Target, small ribosomal subunit protein uS8 from bacteria: MSMQDPLADMLTRIRNAQMAEHASVEMPSSKVKAAVAKVLKEEGYITDARVEGEIQKTLIIDLKYYEGKPVIENLKRSSRPGLRTYAGKEGLPKVKGGLGIAIVSTNKGVMTDRAARAAGVGGEILCTVF

Starting nanobody, numbered sequentially along the chain: EVQLVESGGGLVQPGGSLRLSCAASGSIFRILYQAWYRQAPGKGRELVAGISGEGYIEYADSVKGRFTISRDNAKNTLYLQMNSLRPEDTAVYYCAFKLSLSPDGPPRAYWGQGTLVTVSS

Backbone model:
Amino acid sequence: MSMQDPLADMLTRIRNAQMAEHASVEMPSSKVKAAVAKVLKEEGYITDARVEGEIQKTLIIDLKYYEGKPVIENLKRSSRPGLRTYAGKEGLPKVKGGLGIAIVSTNKGVMTDRAARAAGVGGEILCTVF
Amino acid sequence: EVQLVESGGGLVQPGGSLRLSCAASGSIFRILYQAWYRQAPGKGRELVAGISGEGYIEYADSVKGRFTISRDNAKNTLYLQMNSLRPEDTAVYYCAFKLSLSPDGPPRAYWGQGTLVTVSS
Repeated sequence: MSMQDPLADMLTRIRNAQMAEHASVEMPSSKVKAAVAKVLKEEGYITDARVEGEIQKTLIIDLKYYEGKPVIENLKRSSRPGLRTYAGKEGLPKVKGGLGIAIVSTNKGVMTDRAARAAGVGGEILCTVF
Repeated sequence: EVQLVESGGGLVQPGGSLRLSCAASGSIFRILYQAWYRQAPGKGRELVAGISGEGYIEYADSVKGRFTISRDNAKNTLYLQMNSLRPEDTAVYYCAFKLSLSPDGPPRAYWGQGTLVTVSS
């Protein structure tokens, strides 16, 4: 199942690494994973994300903690291969009343629900974060 | 440290108007989201209006056309102009800012203590 949903595997590795209080987490890289990590960094949920290697690329995410707690409180997979979730710009979810984010794959790139609404686009809802 | 202080609440007759203000004190690196929420007795807290760091504005359907959110980022102050008030608008109104205090700091929500709005004859 996780081999058929690499993004769900990414989110699980992040959650497990946070529960174990690890400084970082590694996984096989992909364009989608790297794009999601970039949004997480830009929104301040992680310290950094980088891709290493030449043939088999590894995504490395530096996790963020504040006062002994992970900065990411909740990280949920939304769309999955067996049941994809799409929304137009007006159907994009408001996570935690707007205080969280949804990460959306659009024809203009992977971005937050707020950025997608501002750009006038909808897309596939990949995950939600708060 | 950041503190949010709401003002402008009070008792008003149906059809009246109020203007709420929310001033944030302290050093702020980046504002990601600013919003007004309200909580009526016995109910959960609901979003009334919000404005993103990039300026995208949203309203709850129940207040569209009657309420206007605005901000003055030079003063780190958020406003809510409430017109044509109804008894069902009675609630404690809270402001919230999602922000970071430093480039490396976490994005966190900060809440005011609330201001009571009562709409009653």

All structures and changes in binding described here were computed, and none was measured.

## Variant 1: K98R

Lys98, in the binder's CDR3, hydrogen-bonded to the target's Tyr45 and to the backbone of its Leu99, and also rested against Leu99. Per the model, binding after K98R moved downward relative to the baseline, here the starting design.

Arginine kept these interactions and added packing on Tyr45. Elsewhere, binder Tyr37 lost target Leu99, binder Gly105 lost its backbone hydrogen bond to target Lys64, and binder Tyr56 shifted from target Arg117 to Ala115. The bulkier guanidinium group may have fitted only by unsettling its surroundings. Lysine stayed.

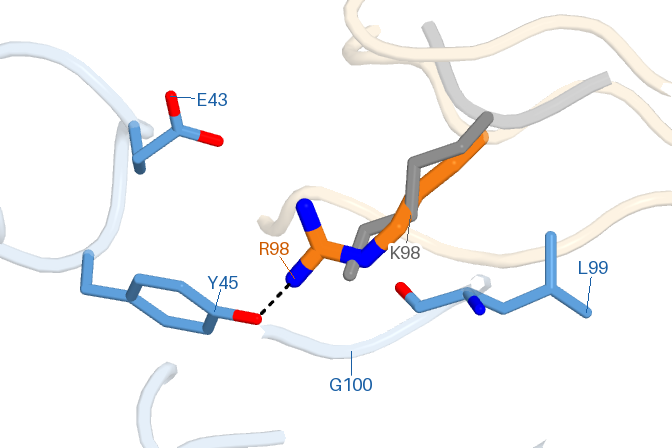
K98R with target Glu43, Tyr45 and Leu99, showing the old side chain in gray, the new one in orange and the target's residues in blue. The close-ups each come from a single predicted structure, whose polar contacts are dashed; the text counts only contacts that most of the models share.

## Variant 2: E58D

Glu58, in CDR2, lay against the target's Lys94 and formed a salt bridge with it. The predicted grip of the E58D variant on the target tightened.

Aspartate preserved both the packing and the salt bridge, while binder Glu54 came near the like-charged target Glu43. These contacts did not explain the gain, though a shorter side chain may give up less freedom in forming the same ion pair. E58D entered the baseline.

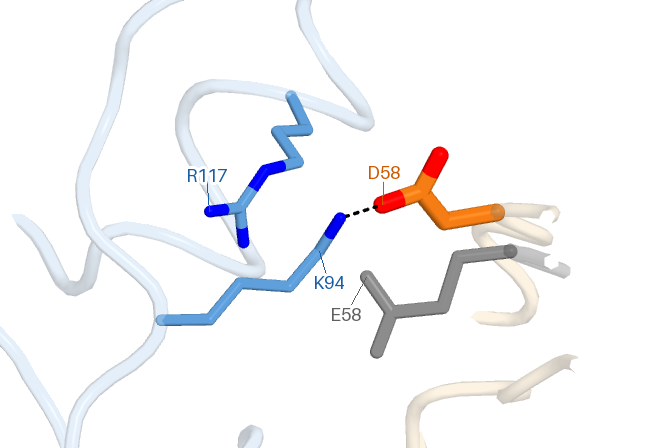
E58D with target Lys94 and Arg117.

## Variant 3: L32F

Leu32, in CDR1, only grazed the target's Glu43 and Arg114. Our calculations indicated that L32F favored complex formation with the target.

Phenylalanine packed against target Glu43 and Gly44. Its broad ring probably covered surface that leucine could hardly reach, helped by glycine leaving the backbone exposed. L32F was carried forward alongside E58D.

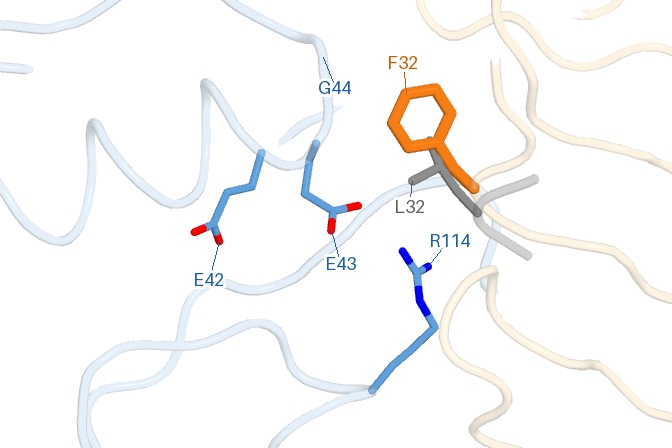
L32F with target Glu43, Gly44 and Arg114.

## Variant 4: Q34M

Gln34, in CDR1, had no lasting contact with the target. Modelled binding after Q34M fell below that of the baseline.

Methionine made no lasting contact either, so the interface offered no explanation. The polar amide may have helped support the binder's own loops. Glutamine was retained.

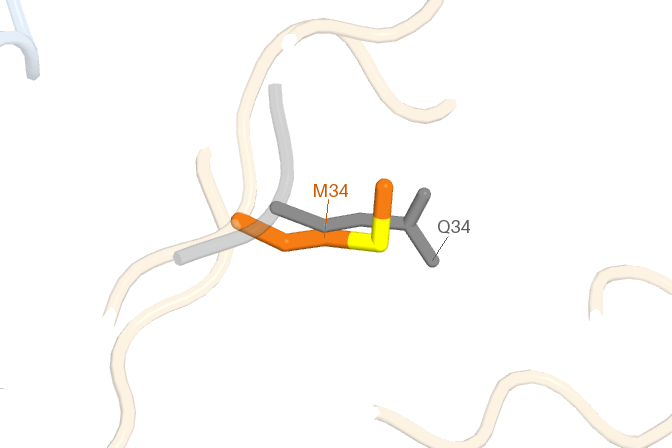
Q34M, with no target residue near enough to be drawn.

## Variant 5: S100Q

Ser100, in CDR3, did not consistently touch the target. The S100Q variant was predicted to hold the target more tightly than the baseline did.

Glutamine just reached target Gly44 and Lys64. Binder Pro107 gained packing on target Val71, and binder Tyr56 moved from target Arg114 and Ala115 to Arg117. With so little direct contact, the benefit may have come from a better-seated CDR3. S100Q joined the baseline.

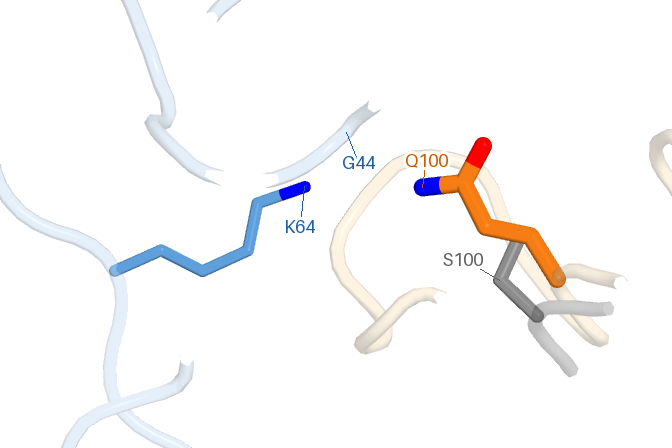
S100Q with target Gly44 and Lys64.

## Variant 6: D58L

The binder's Asp58 packed on target Lys94 and paired with its charge. The calculations indicated that D58L disfavored complex formation.

Leucine touched both Lys94 and Arg117 of the target, and binder Tyr33 picked up target Leu99, but the salt bridge was gone. Beside these basic residues, added nonpolar contact apparently could not make up for a negative charge. Aspartate was kept.

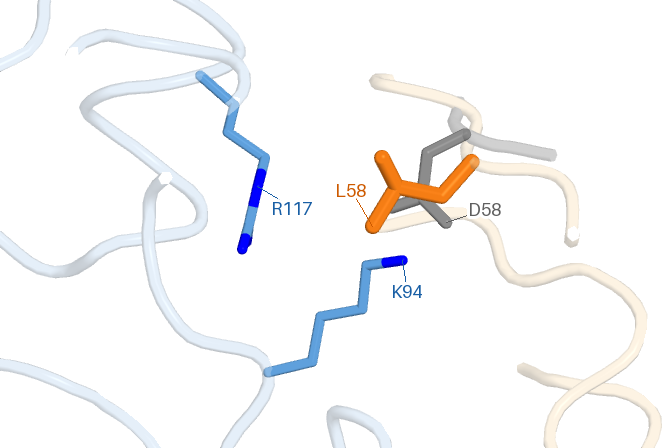
D58L with target Lys94 and Arg117.

## Variant 7: D104Q

In the baseline, Asp104 of CDR3 only brushed the target's Lys64. Per the model, binding after D104Q moved neither up nor down to any clear degree.

Glutamine brushed Lys64 in the same way, and binder Pro107 lost its packing on target Val71. The acid had formed no salt bridge, which probably explained why its charge was dispensable. The baseline was unchanged.

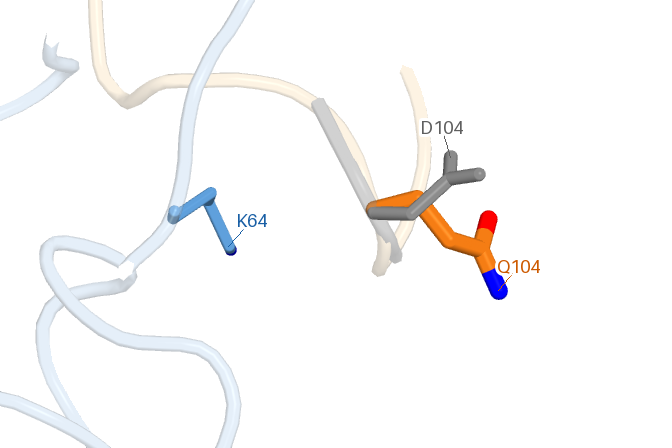
D104Q with target Lys64.

## Variant 8: K98R

This replacement was now made in the baseline carrying L32F, E58D and S100Q, where binder Lys98 still hydrogen-bonded to target Tyr45 and the Leu99 backbone and packed on Leu99. The variant's predicted grip loosened sharply.

Arginine again kept those interactions and packed on Tyr45, and binder Tyr33 gained target Leu99. The losses seen in the first variant did not recur, so they could not be the general cause. The contacts left the drop unexplained, but both results suggested a site better sized for lysine's compact amino group. Lys98 remained.

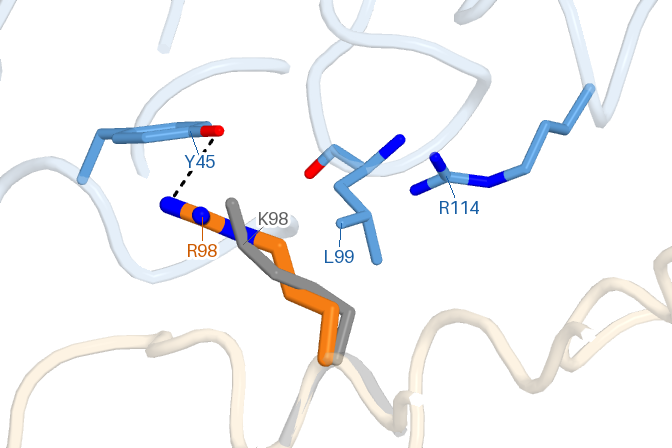
K98R with target Tyr45, Leu99 and Arg114.

## Variant 9: E54Y

Glu54, in CDR2, rested on the target's Ala118 and sat close to the like charge of its Glu43. Our calculations indicated that E54Y was roughly neutral toward complex formation.

Tyrosine removed the charge conflict and spread across target Arg114, Ala115 and Ala118. The repulsion may have been mild to begin with, and the ring's contact with this helix too shallow to matter. The replacement was not adopted.

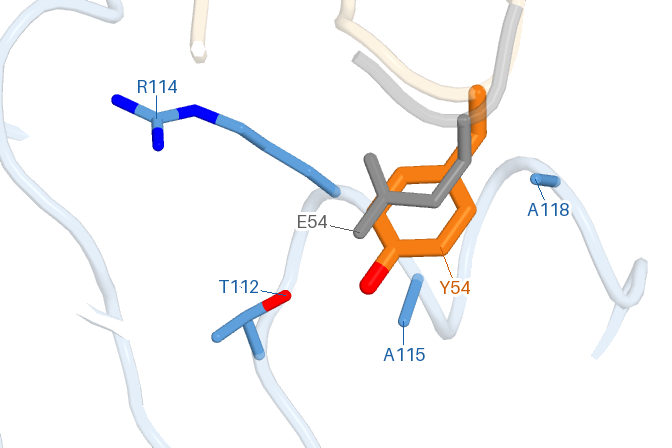
E54Y with target Arg114, Ala115 and Ala118.

## Variant 10: P106L

Pro106, in CDR3, nestled against the target's Tyr66 and Val71. Modelled binding after P106L dropped far below the baseline.

Leucine touched the same residues, but neighboring binder Pro107 lost target Tyr45. Proline restricts the backbone, and it probably held the loop in a shape that an ordinary hydrophobic residue could not maintain. Proline stayed.

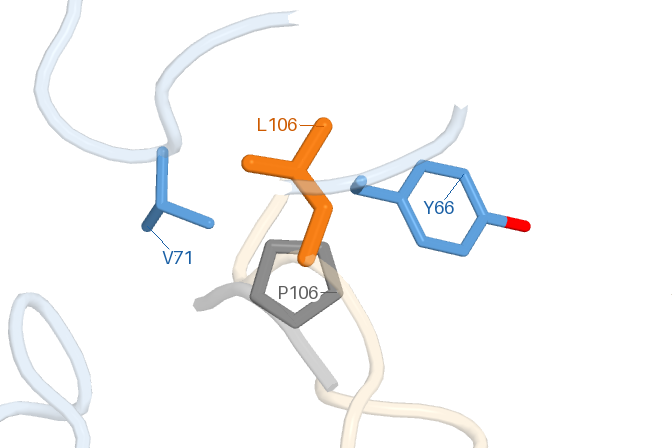
P106L with target Tyr66 and Val71.

## Variant 11: E54F

Binder Glu54, still on target Ala118 and near Glu43, was replaced with phenylalanine. The predicted grip of the E54F variant neither tightened nor loosened appreciably.

Like tyrosine, phenylalanine lay over target Arg114, Ala115 and Ala118. An aromatic ring, with or without a hydroxyl, seemed to be worth no more here than the acid. Glu54 was left in place.

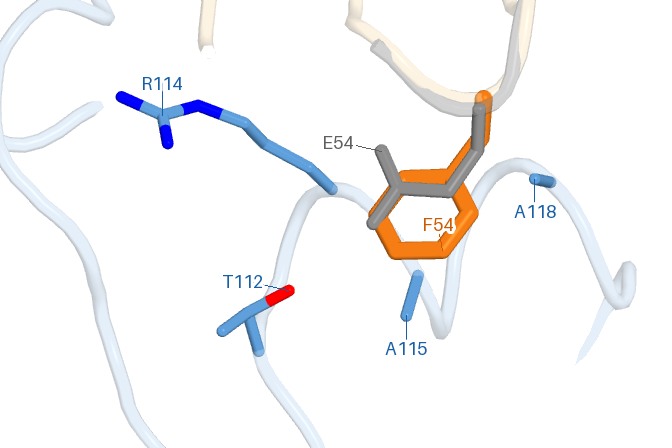
E54F with target Arg114, Ala115 and Ala118.

## Variant 12: D104L

Binder Asp104, in marginal contact with target Lys64, was exchanged for a nonpolar side chain. By our calculations, D104L had little effect on complex formation.

Leucine also only skimmed Lys64. The position probably faced mostly solvent, leaving little for a hydrophobic group to bury. The baseline stood.

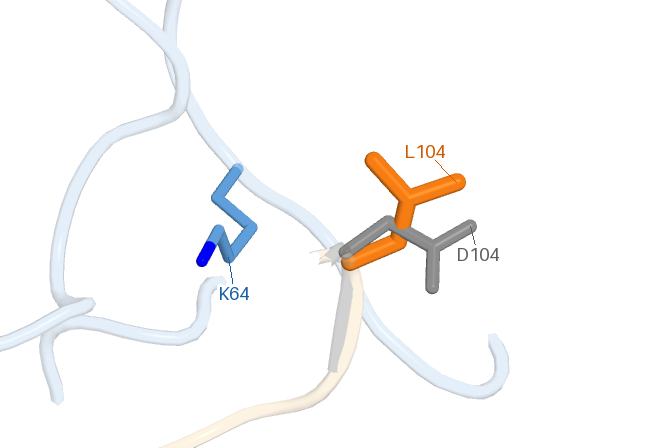
D104L with target Lys64.

## Variant 13: S52Y

Ser52, in CDR2, sat against the target's Arg114. Per the model, binding after S52Y moved steeply downward from the baseline.

Tyrosine packed on target Arg114 and Arg117 and hydrogen-bonded to the latter, while binder Tyr33 gained target Leu99. These additions did not account for the loss. A large ring in a space suited to serine may have crowded CDR2 against the target helix. Serine was retained.

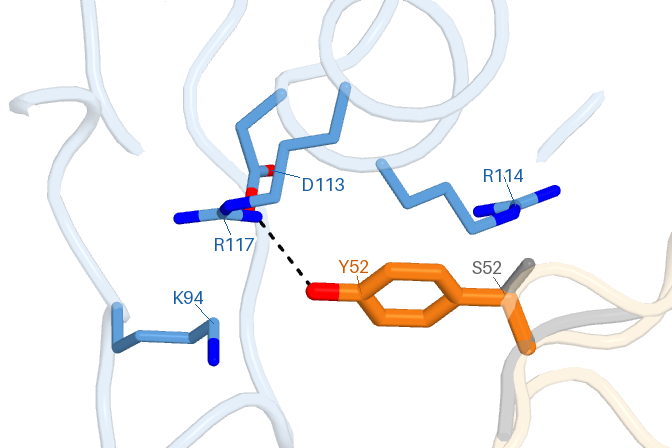
S52Y with target Lys94, Arg114 and Arg117.

## Variant 14: D104A

This replacement trimmed binder Asp104, with its faint contact to target Lys64, to a methyl group. The D104A variant was predicted to grip about as firmly as the baseline.

Alanine kept the same glancing contact. Since acid, amide, leucine and alanine all fared alike, this side chain probably contributed little. Asp104 was kept.

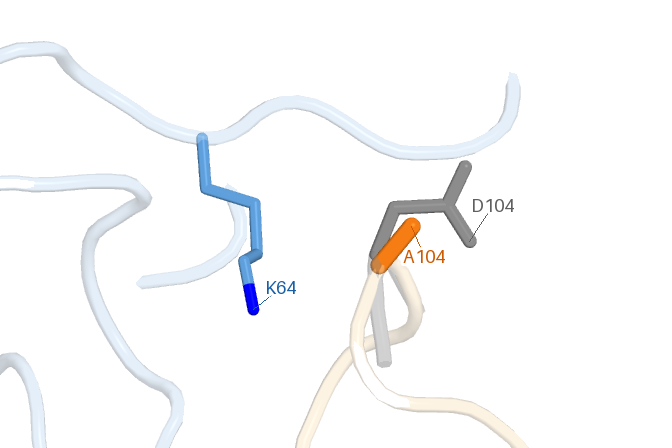
D104A with target Lys64.

## Variant 15: G105R

Gly105, in CDR3, hydrogen-bonded through its backbone to the target's Lys64. Our calculations indicated that G105R worked against complex formation.

Arginine packed on target Tyr66 and hydrogen-bonded to it, but the Lys64 bond disappeared and binder Pro107 lost target Val71. Glycine can adopt backbone angles that are costly for other residues, and the turn ahead of the two prolines may have depended on that. Glycine stayed.

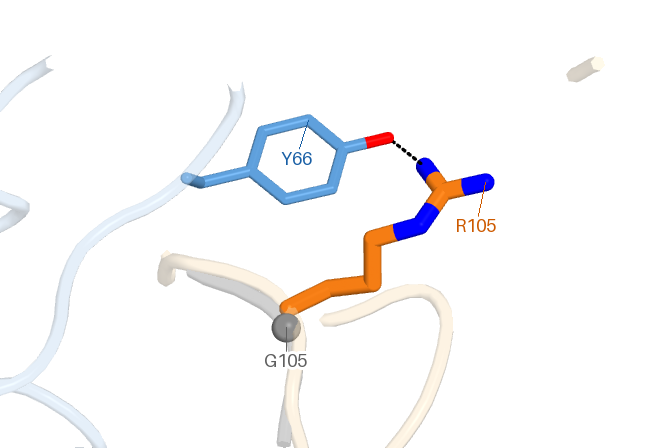
G105R with target Tyr66.

## Variant 16: P106I

Binder Pro106, packed on target Tyr66 and Val71, was replaced with isoleucine. Computed binding after P106I fell far below that of the baseline.

Isoleucine kept both partners and reached target Lys64, but binder Tyr33 lost target Arg114 and binder Lys98 no longer packed on target Leu99. As with leucine, local contact survived while packing elsewhere suffered, again suggesting that proline set the loop's shape. The replacement was not carried forward.

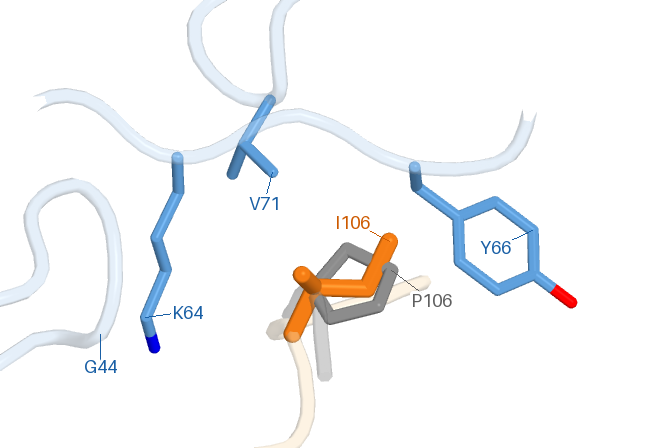
P106I with target Lys64, Tyr66 and Val71.

## Final design

The best design combined L32F, E58D and S100Q. It was predicted to bind far better than the starting nanobody, and its interface was modelled with confidence.

Final sequence: EVQLVESGGGLVQPGGSLRLSCAASGSIFRIFYQAWYRQAPGKGRELVAGISGEGYIDYADSVKGRFTISRDNAKNTLYLQMNSLRPEDTAVYYCAFKLQLSPDGPPRAYWGQGTLVTVSS

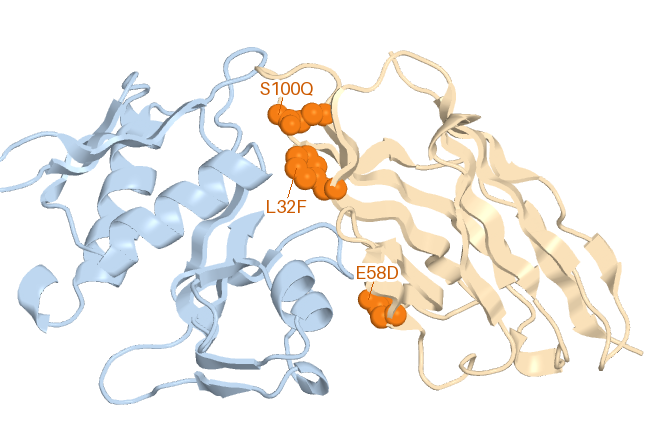
The whole final complex, with the target in pale blue, the binder in pale orange and the side chains that differ from the start as orange spheres.

## What the predictions favored for this target

Much of the modelled interface centered on target Leu99, which was surrounded by binder Tyr37, Ala96, Lys98, Ala109 and Trp111. Only position 98 among these was varied, and the predictions favored lysine over arginine for hydrogen bonding to target Tyr45 and the Leu99 backbone. Binder Arg30, Tyr33, Leu47 and Tyr56 also made contact but were not tested.

In CDR3, the predictions favored Gly105 for its backbone bond to target Lys64 and Pro106 against target Tyr66 and Val71, with the untested Pro107 and Arg108 extending that patch. Glutamine was preferred to serine at binder position 100, while position 104 accepted every side chain tried.

In CDR1 and CDR2, they favored an aromatic ring at position 32 against target Glu43, glutamine over methionine at 34, a small residue at 52 beside target Arg114, and a short acid at 58 paired with target Lys94. Aromatic rings at 54 brought no clear benefit.

The replacements to avoid were those that added bulk at 52 or 98, removed the charge at 58, or disturbed the glycine and proline at 105 and 106. Several of these made new contacts with the target and still weakened predicted binding.